The binder covered a patch on the dUTPase from Erysipelotrichales formed by helices and their adjoining loops, where nonpolar side chains lay among polar and charged ones. The starting design was a 69-residue minibinder that met this surface with its second and third helices. All structures were computed, and every effect reported here came from comparing modelled interfaces rather than from measurement.

Target sequence: MNEINKIYQQHVTHELKLVSNPDHAILNKDKVEAKVLAFLCELGKFGEEAHIFSFWDNSSTNSKDLIDYYIDGLHMLMSIGFELHVDNLKNYQEINDQISIANQLIKVYQNALKINETYTFEAFQNCVDDYFTLGFKAGIDFDTILENYIKE

Starting binder sequence: STEETAEELLEAYEEAQENPSSLEDFVDKLIEITQNGTSLERRFAFIARDYFVAGEPLDELKEAIEEAL

Modelled complex:
Amino acid sequence: MNEINKIYQQHVTHELKLVSNPDHAILNKDKVEAKVLAFLCELGKFGEEAHIFSFWDNSSTNSKDLIDYYIDGLHMLMSIGFELHVDNLKNYQEINDQISIANQLIKVYQNALKINETYTFEAFQNCVDDYFTLGFKAGIDFDTILENYIKE
Amino acid sequence: STEETAEELLEAYEEAQENPSSLEDFVDKLIEITQNGTSLERRFAFIARDYFVAGEPLDELKEAIEEAL
């Protein structure tokens, strides 16, 4: 079952509807570079809330904020795919199976930068797969993603 | 056919540029193609959306679609 592609196709439909709403058409002018930078920003918010690198912060993770940052990042990632004219996503494949969540986050950063370097479907698909793997390692399952994606 | 889909897309594009009340019809056409079209037809829809937002004249879209064919 290709649930990731269903999320992407819903995003495509949403993006197309923004053409008919002039106030939202401004978002459709974003370049791949700007969207990659925005995605990197969301990755940082997610990593901080998940305490992946924020060892100086003793506060508890706020589950709602964690999910919100993850979903915001996912919206931005799907928007990058739209800008690249990606037709369909492949089924989810975990690219690396036994690394730490910190190394997984680093892989997502590396893949996101690779998208802006190469502008390829391969770099984009790898980033998507690693982003979902990151979410799973943080305890955000696929049902939670589906439930929260449409709210935005 | 793909050629027929391209012609319909170009007509919807031109009408939407000339008449703001036709914008919803153009958007509906884009959505129909992305949901029901072939991979090539979906590529046309992506190109048409990008060109429309950028304000490109119809002739530029025609050339882009012809090159993708």

Round 1 introduced p.Val53Lys in the binder's third helix, where the valine only grazed target Val19, Ala25 and Lys29. The change was predicted to impair binding severely, and the starting design remained the running best. The variant could not be placed reliably on the target. A long, charged side chain may have been hard to accommodate beside a valine and another lysine.

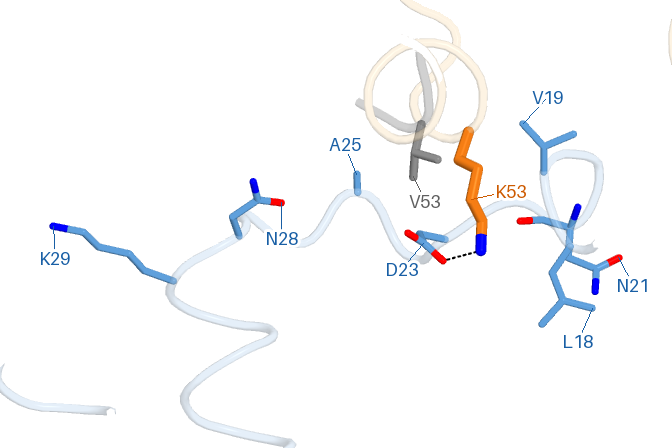
Binder change p.Val53Lys near target Val19, Ala25 and Lys29, with the old side chain in gray, the new one in orange and target residues in blue. Here and below, any dashes link polar atoms that lie close in one sampled model; some don't hold up in repeat predictions, and the text doesn't count them.

In round 2, p.Arg49Tyr replaced a third-helix arginine that lay against target Leu16, Val19 and Phe82 and hydrogen-bonded to Asn28. Predicted binding was essentially unchanged, so the change was not kept. Tyrosine preserved the three nonpolar contacts without the bonds to Asn28, suggesting that bulk mattered more here than charge.

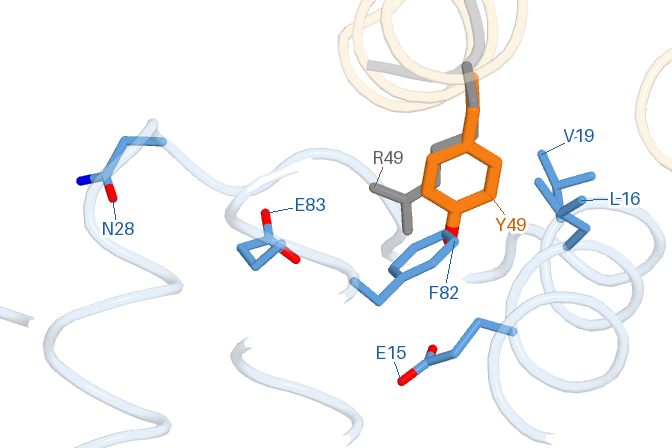
Binder change p.Arg49Tyr with target Leu16, Val19, Asn28 and Phe82.

Round 3 tested p.Asp50Glu. This binder aspartate formed a hydrogen bond with target His85 while sitting near the like-charged Glu83. The variant was expected to be a much weaker binder and was discarded. Its position on the target was uncertain, but the extra methylene could have disturbed the histidine bond or brought the two negative charges closer.

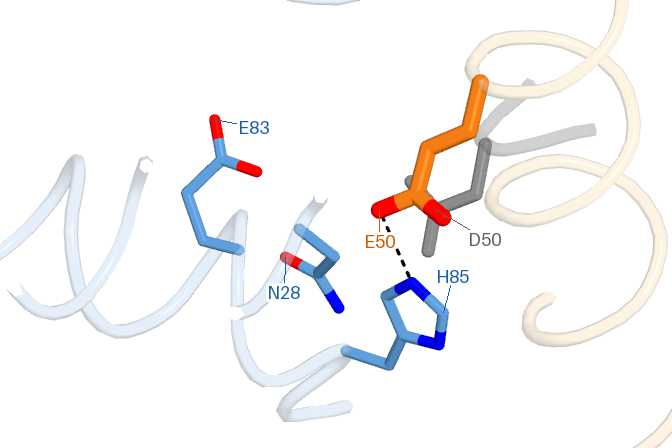
Binder change p.Asp50Glu with target Asn28, Glu83 and His85.

Round 4 moved to the binder's second helix with p.Leu23Met, at a leucine resting on target Ser20. No appreciable effect on binding was predicted, and leucine stayed. Methionine made the same contact, as might be expected of a similarly sized nonpolar residue at the edge of an interface.

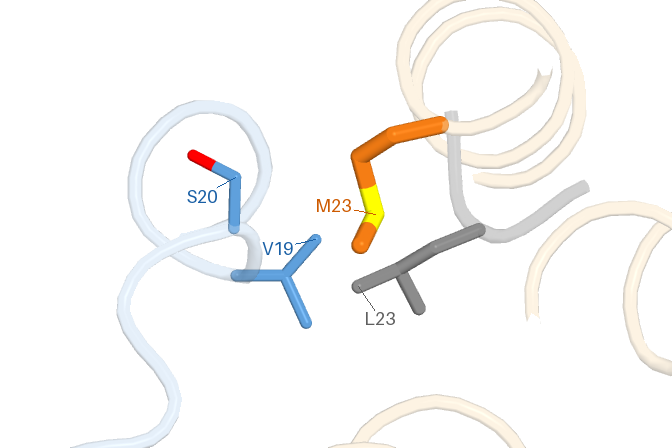
Binder change p.Leu23Met with target Val19 and Ser20.

Round 5 combined p.Arg42Thr/p.Asp50Tyr in the third helix. Binder Arg42 had hydrogen-bonded to target Gln9 and engaged Asp87 through packing, a salt bridge and a backbone hydrogen bond, while binder Asp50 had bonded to His85. Together the changes were predicted to impair binding greatly, and both were dropped. No dependable complex emerged. Threonine was probably too short to reach Asp87 and tyrosine may have crowded His85, but their effects could not be separated.

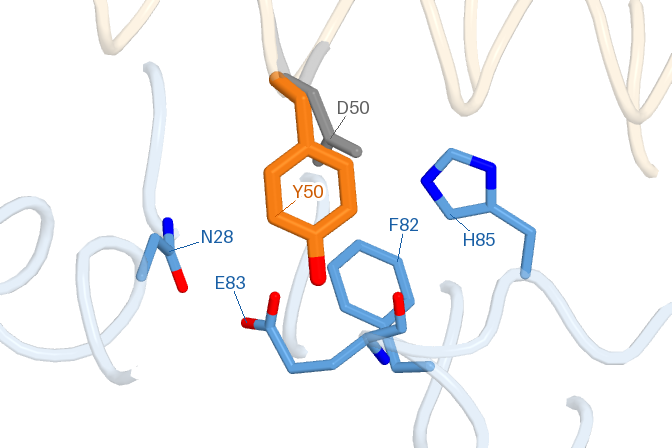
Binder change p.Asp50Tyr, laid onto the earlier design's pose, with target Phe82, Glu83 and His85.

Round 6 made the single change p.Arg42Lys at the same arginine, the partner of target Gln9 and Asp87. This was predicted to improve binding, and the variant became the running best. Lysine retained only the packing against Asp87, while binder Phe46 gained a contact with target Val86. Losing a salt bridge and hydrogen bonds did not explain the gain, although the slimmer side chain may have let the helix settle more closely.

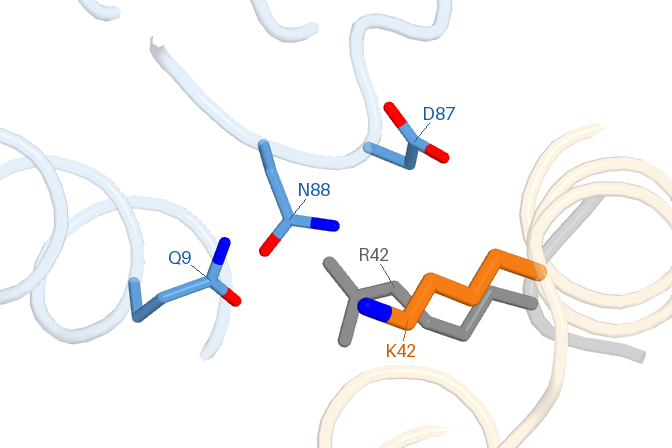
Binder change p.Arg42Lys with target Gln9, Asp87 and Asn88.

In round 7, p.Lys42Arg/p.Ile47His exchanged the lysine lying against target Asp87 and an isoleucine that only brushed target His85. The result was expected to be a weaker binder, so Lys42 and Ile47 were retained. The modelled placement was unreliable. Restoring arginine presumably undid the previous gain, leaving the contribution of histidine unknown.

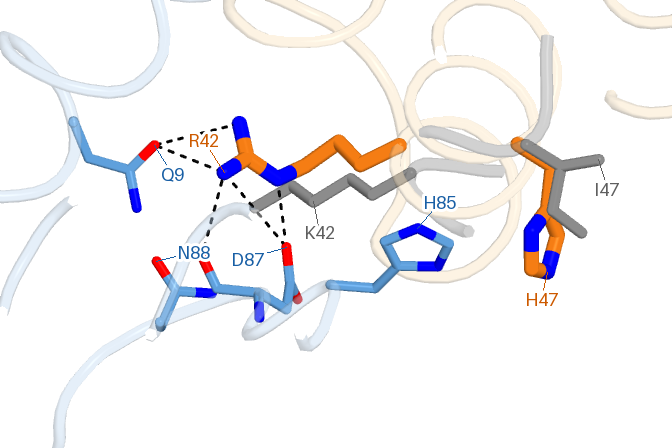
Binder changes p.Lys42Arg/p.Ile47His with target Gln9, His85 and Asp87.

Round 8 examined p.Thr34Val, at a second-helix threonine touching target Val12 and Leu16. The variant was expected to bind about as well as the running best and was not adopted. Valine kept the contact with Leu16 but not Val12, and binder Val27 picked up target Ser20. Swapping a hydroxyl for a methyl group of similar size apparently offered no net advantage.

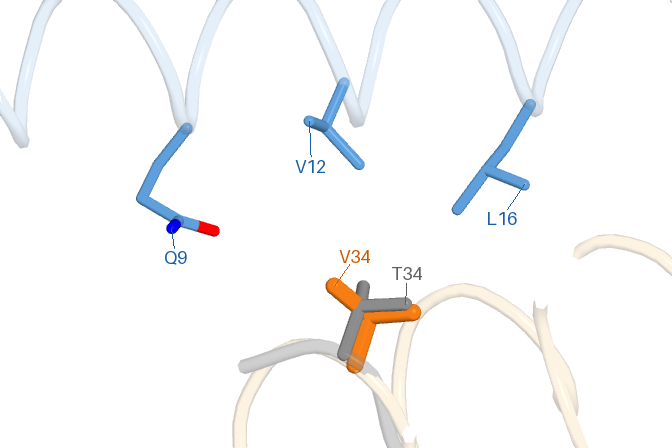
Binder change p.Thr34Val with target Gln9, Val12 and Leu16.

Round 9 paired p.Leu30Phe/p.Phe46Tyr. Binder Leu30 had rested on target Leu16, and binder Phe46 had nestled among target Val12, Phe82, His85 and Val86. A large impairment of binding was predicted, and neither change was carried forward. The model found no convincing arrangement of the two chains. Both replacements were larger, and tyrosine added a hydroxyl in mostly nonpolar surroundings, so either could have disrupted the fit.

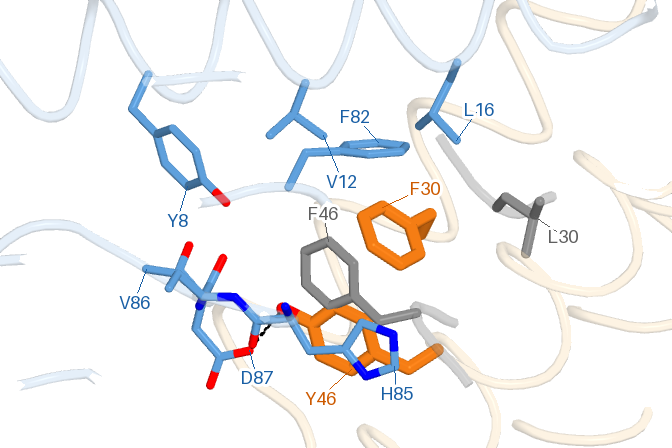
Binder changes p.Leu30Phe/p.Phe46Tyr with target Val12, Leu16, Phe82, His85 and Val86.

Round 10 applied p.Gln35Asn/p.Phe46His, altering a glutamine in marginal contact with target Thr13 and the phenylalanine in that same pocket. This variant was expected to be a far weaker binder and was set aside. Its binding mode remained unresolved. A smaller, more polar ring would plausibly fill the pocket less well, though a role for Asn35 was not excluded.

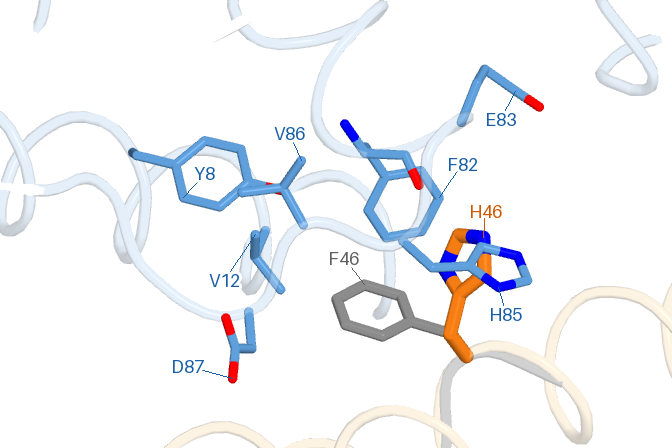
Binder change p.Phe46His, laid onto the earlier design's pose, with target Val12, Phe82, His85 and Val86.

In round 11, p.Leu23Asp/p.Phe46Asp placed carboxylates at the binder's contact with target Ser20 and in the pocket lined by Val12 and Phe82. The pair was predicted to impair binding sharply, leaving the running best as it was. Again no trustworthy complex was obtained. Burying a charge among nonpolar residues is usually costly, which made Asp46 the likelier cause, although it was not tested alone.

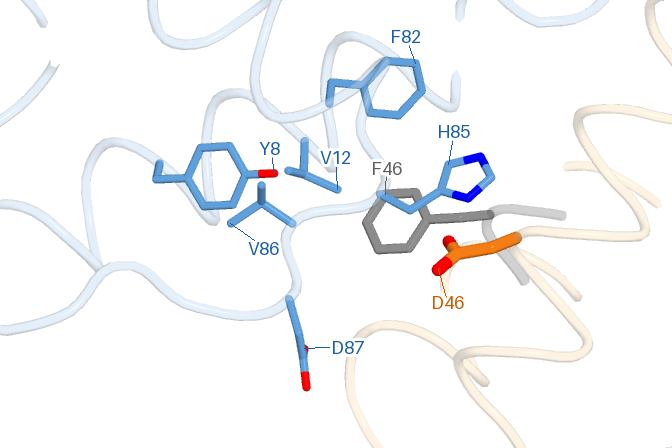
Binder change p.Phe46Asp with target Tyr8, Val12, Phe82 and Val86.

Round 12 introduced p.Leu23Ile/p.Ser39Lys. The leucine had touched target Ser20, and the serine, in the third helix, had hydrogen-bonded to target Asp87. The variant was expected to be a stronger binder, and both changes entered the running best. Ile23 reached target Val19 as well as Ser20, Lys39 formed a salt bridge with Asp87, and binder Val27 traded target Lys17 for Ser20. Broader packing and charge pairing were both plausible contributors, and neither could be credited alone.

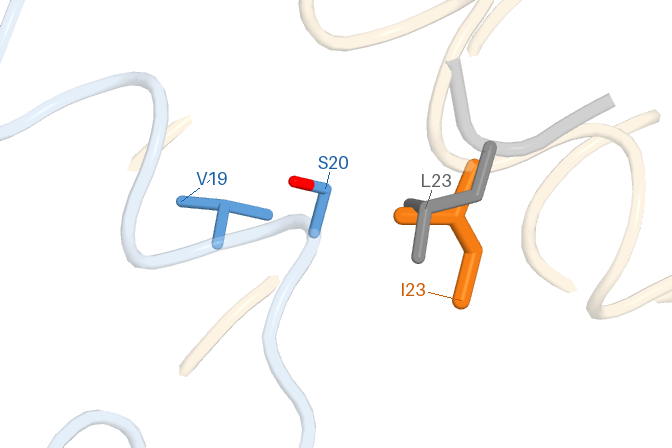
Binder change p.Leu23Ile with target Val19 and Ser20.

Round 13 reversed a charge in the third helix with p.Arg43Glu, where the arginine had no persistent partner on the target. An improvement in binding was predicted, and the change was carried forward. Glutamate lay against target His85 and hydrogen-bonded to it, while binder Val27 regained target Lys17. A carboxylate can accept a hydrogen bond from histidine, so the gain probably came from putting an idle position to use.

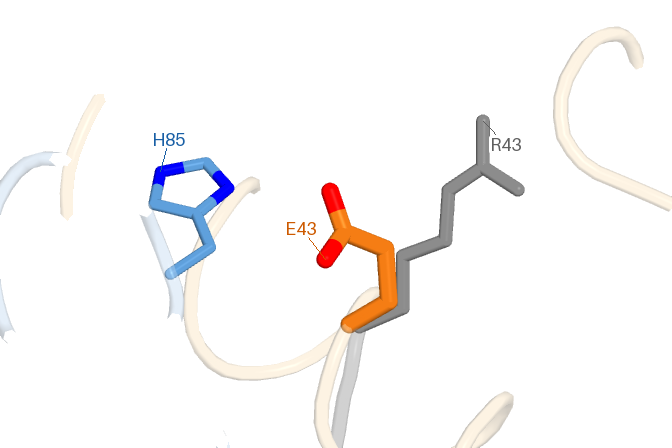
Binder change p.Arg43Glu with target His85.

Round 14 tested p.Val53Lys on this newer background, in which the valine rested against target His24. The variant was expected to be a much weaker binder, and valine was kept. Lysine contacted target Val19 and Asp23 instead. Binder Phe26 gained target Val19 and binder Arg49 formed a salt bridge with target Glu15, but binder Val27 and Lys42 lost their contacts with Val19 and Asp87, respectively. These scattered differences suggested that the long, charged side chain shifted the interface, consistent with a poor fit in round 1.

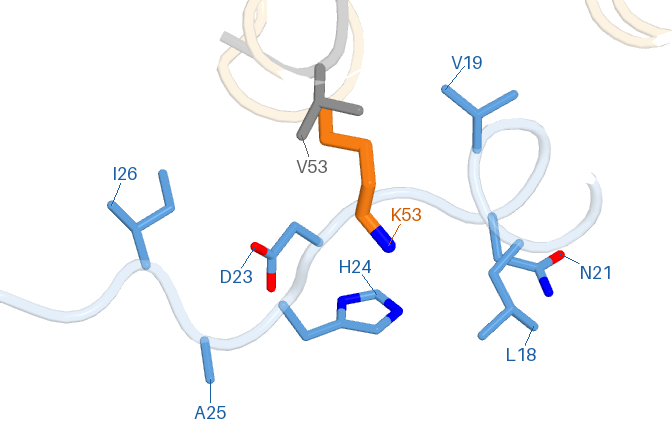
Binder change p.Val53Lys with target Val19, Asp23 and His24.

Round 15 combined p.Thr34Val/p.Arg49Ala. Binder Thr34 had touched target Val12 and Leu16. Binder Arg49 by then lay against Leu16 and Phe82 and hydrogen-bonded to His24, close to the target's like-charged Lys31. The combination was predicted to impair binding and was not retained. Val34 touched only Leu16, Ala49 scarcely reached Leu16 and Val19, and binder Phe26 gained target Val19. Because the valine change had been neutral earlier, suspicion fell on the alanine.

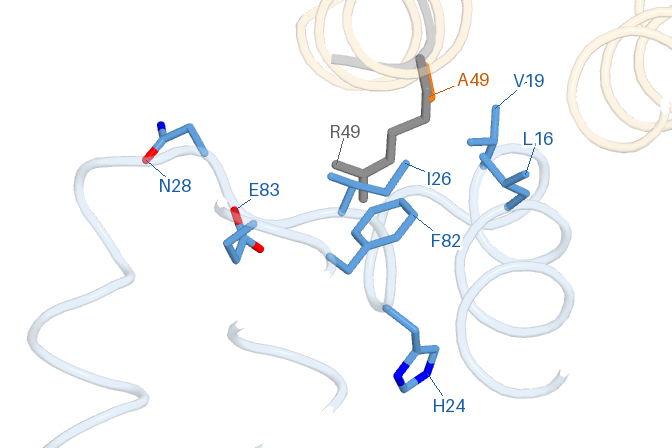
Binder change p.Arg49Ala with target Leu16, Val19, His24 and Phe82.

Round 16 applied p.Arg49Ala alone, removing the side chain that covered target Leu16 and Phe82 and bonded to His24. This variant, too, was expected to be a weaker binder, so arginine stayed. Alanine again made only glancing contacts, and the new contact between binder Phe26 and target Val19 evidently did not compensate. Since tyrosine had been tolerated, lost packing was a likelier explanation than lost charge.

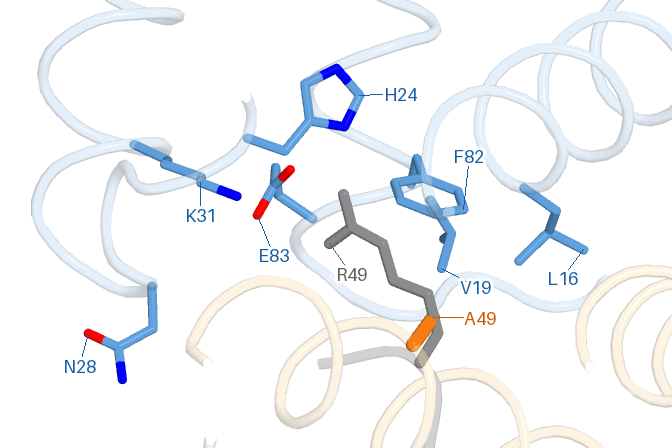
Binder change p.Arg49Ala with target Leu16, His24, Lys31 and Phe82.

The best design overall was that of round 13, carrying p.Leu23Ile/p.Ser39Lys/p.Arg42Lys/p.Arg43Glu. It was expected to be a much stronger binder than the starting design, and its interface was modelled with confidence, although Ile23 was not among its steady contacts.

Final binder sequence: STEETAEELLEAYEEAQENPSSIEDFVDKLIEITQNGTKLEKEFAFIARDYFVAGEPLDELKEAIEEAL

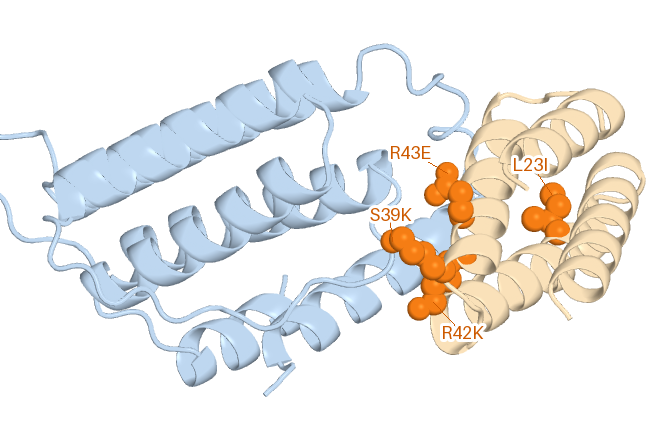
The final complex, with the target in pale blue, the binder in pale orange and side chains that differ from the start as orange spheres.

Taken together, the predictions favored a nonpolar core bordered by well-matched polar residues. Binder Val27, Leu30, Ile31, Thr34 and Phe52 covered the target helix from Val12 to Val19, while Phe46 occupied the pocket formed by target Val12, Phe82, His85 and Val86. Every variant replacing that phenylalanine with a more polar residue fared much worse, though each carried a second change. Binder position 49 called for a large side chain over target Leu16 and Phe82, with arginine or tyrosine serving and alanine falling short.

Around the core, the predictions favored lysine over arginine at binder position 42 beside target Asp87. Lys39 supplied a salt bridge there, but was tested only together with Ile23. Target His85 was best served by two binder carboxylates, glutamate at position 43 and the shorter aspartate at position 50. The clearest changes to avoid were lengthening Asp50 to glutamate, stripping the bulk from position 49 and replacing the compact Val53 with lysine.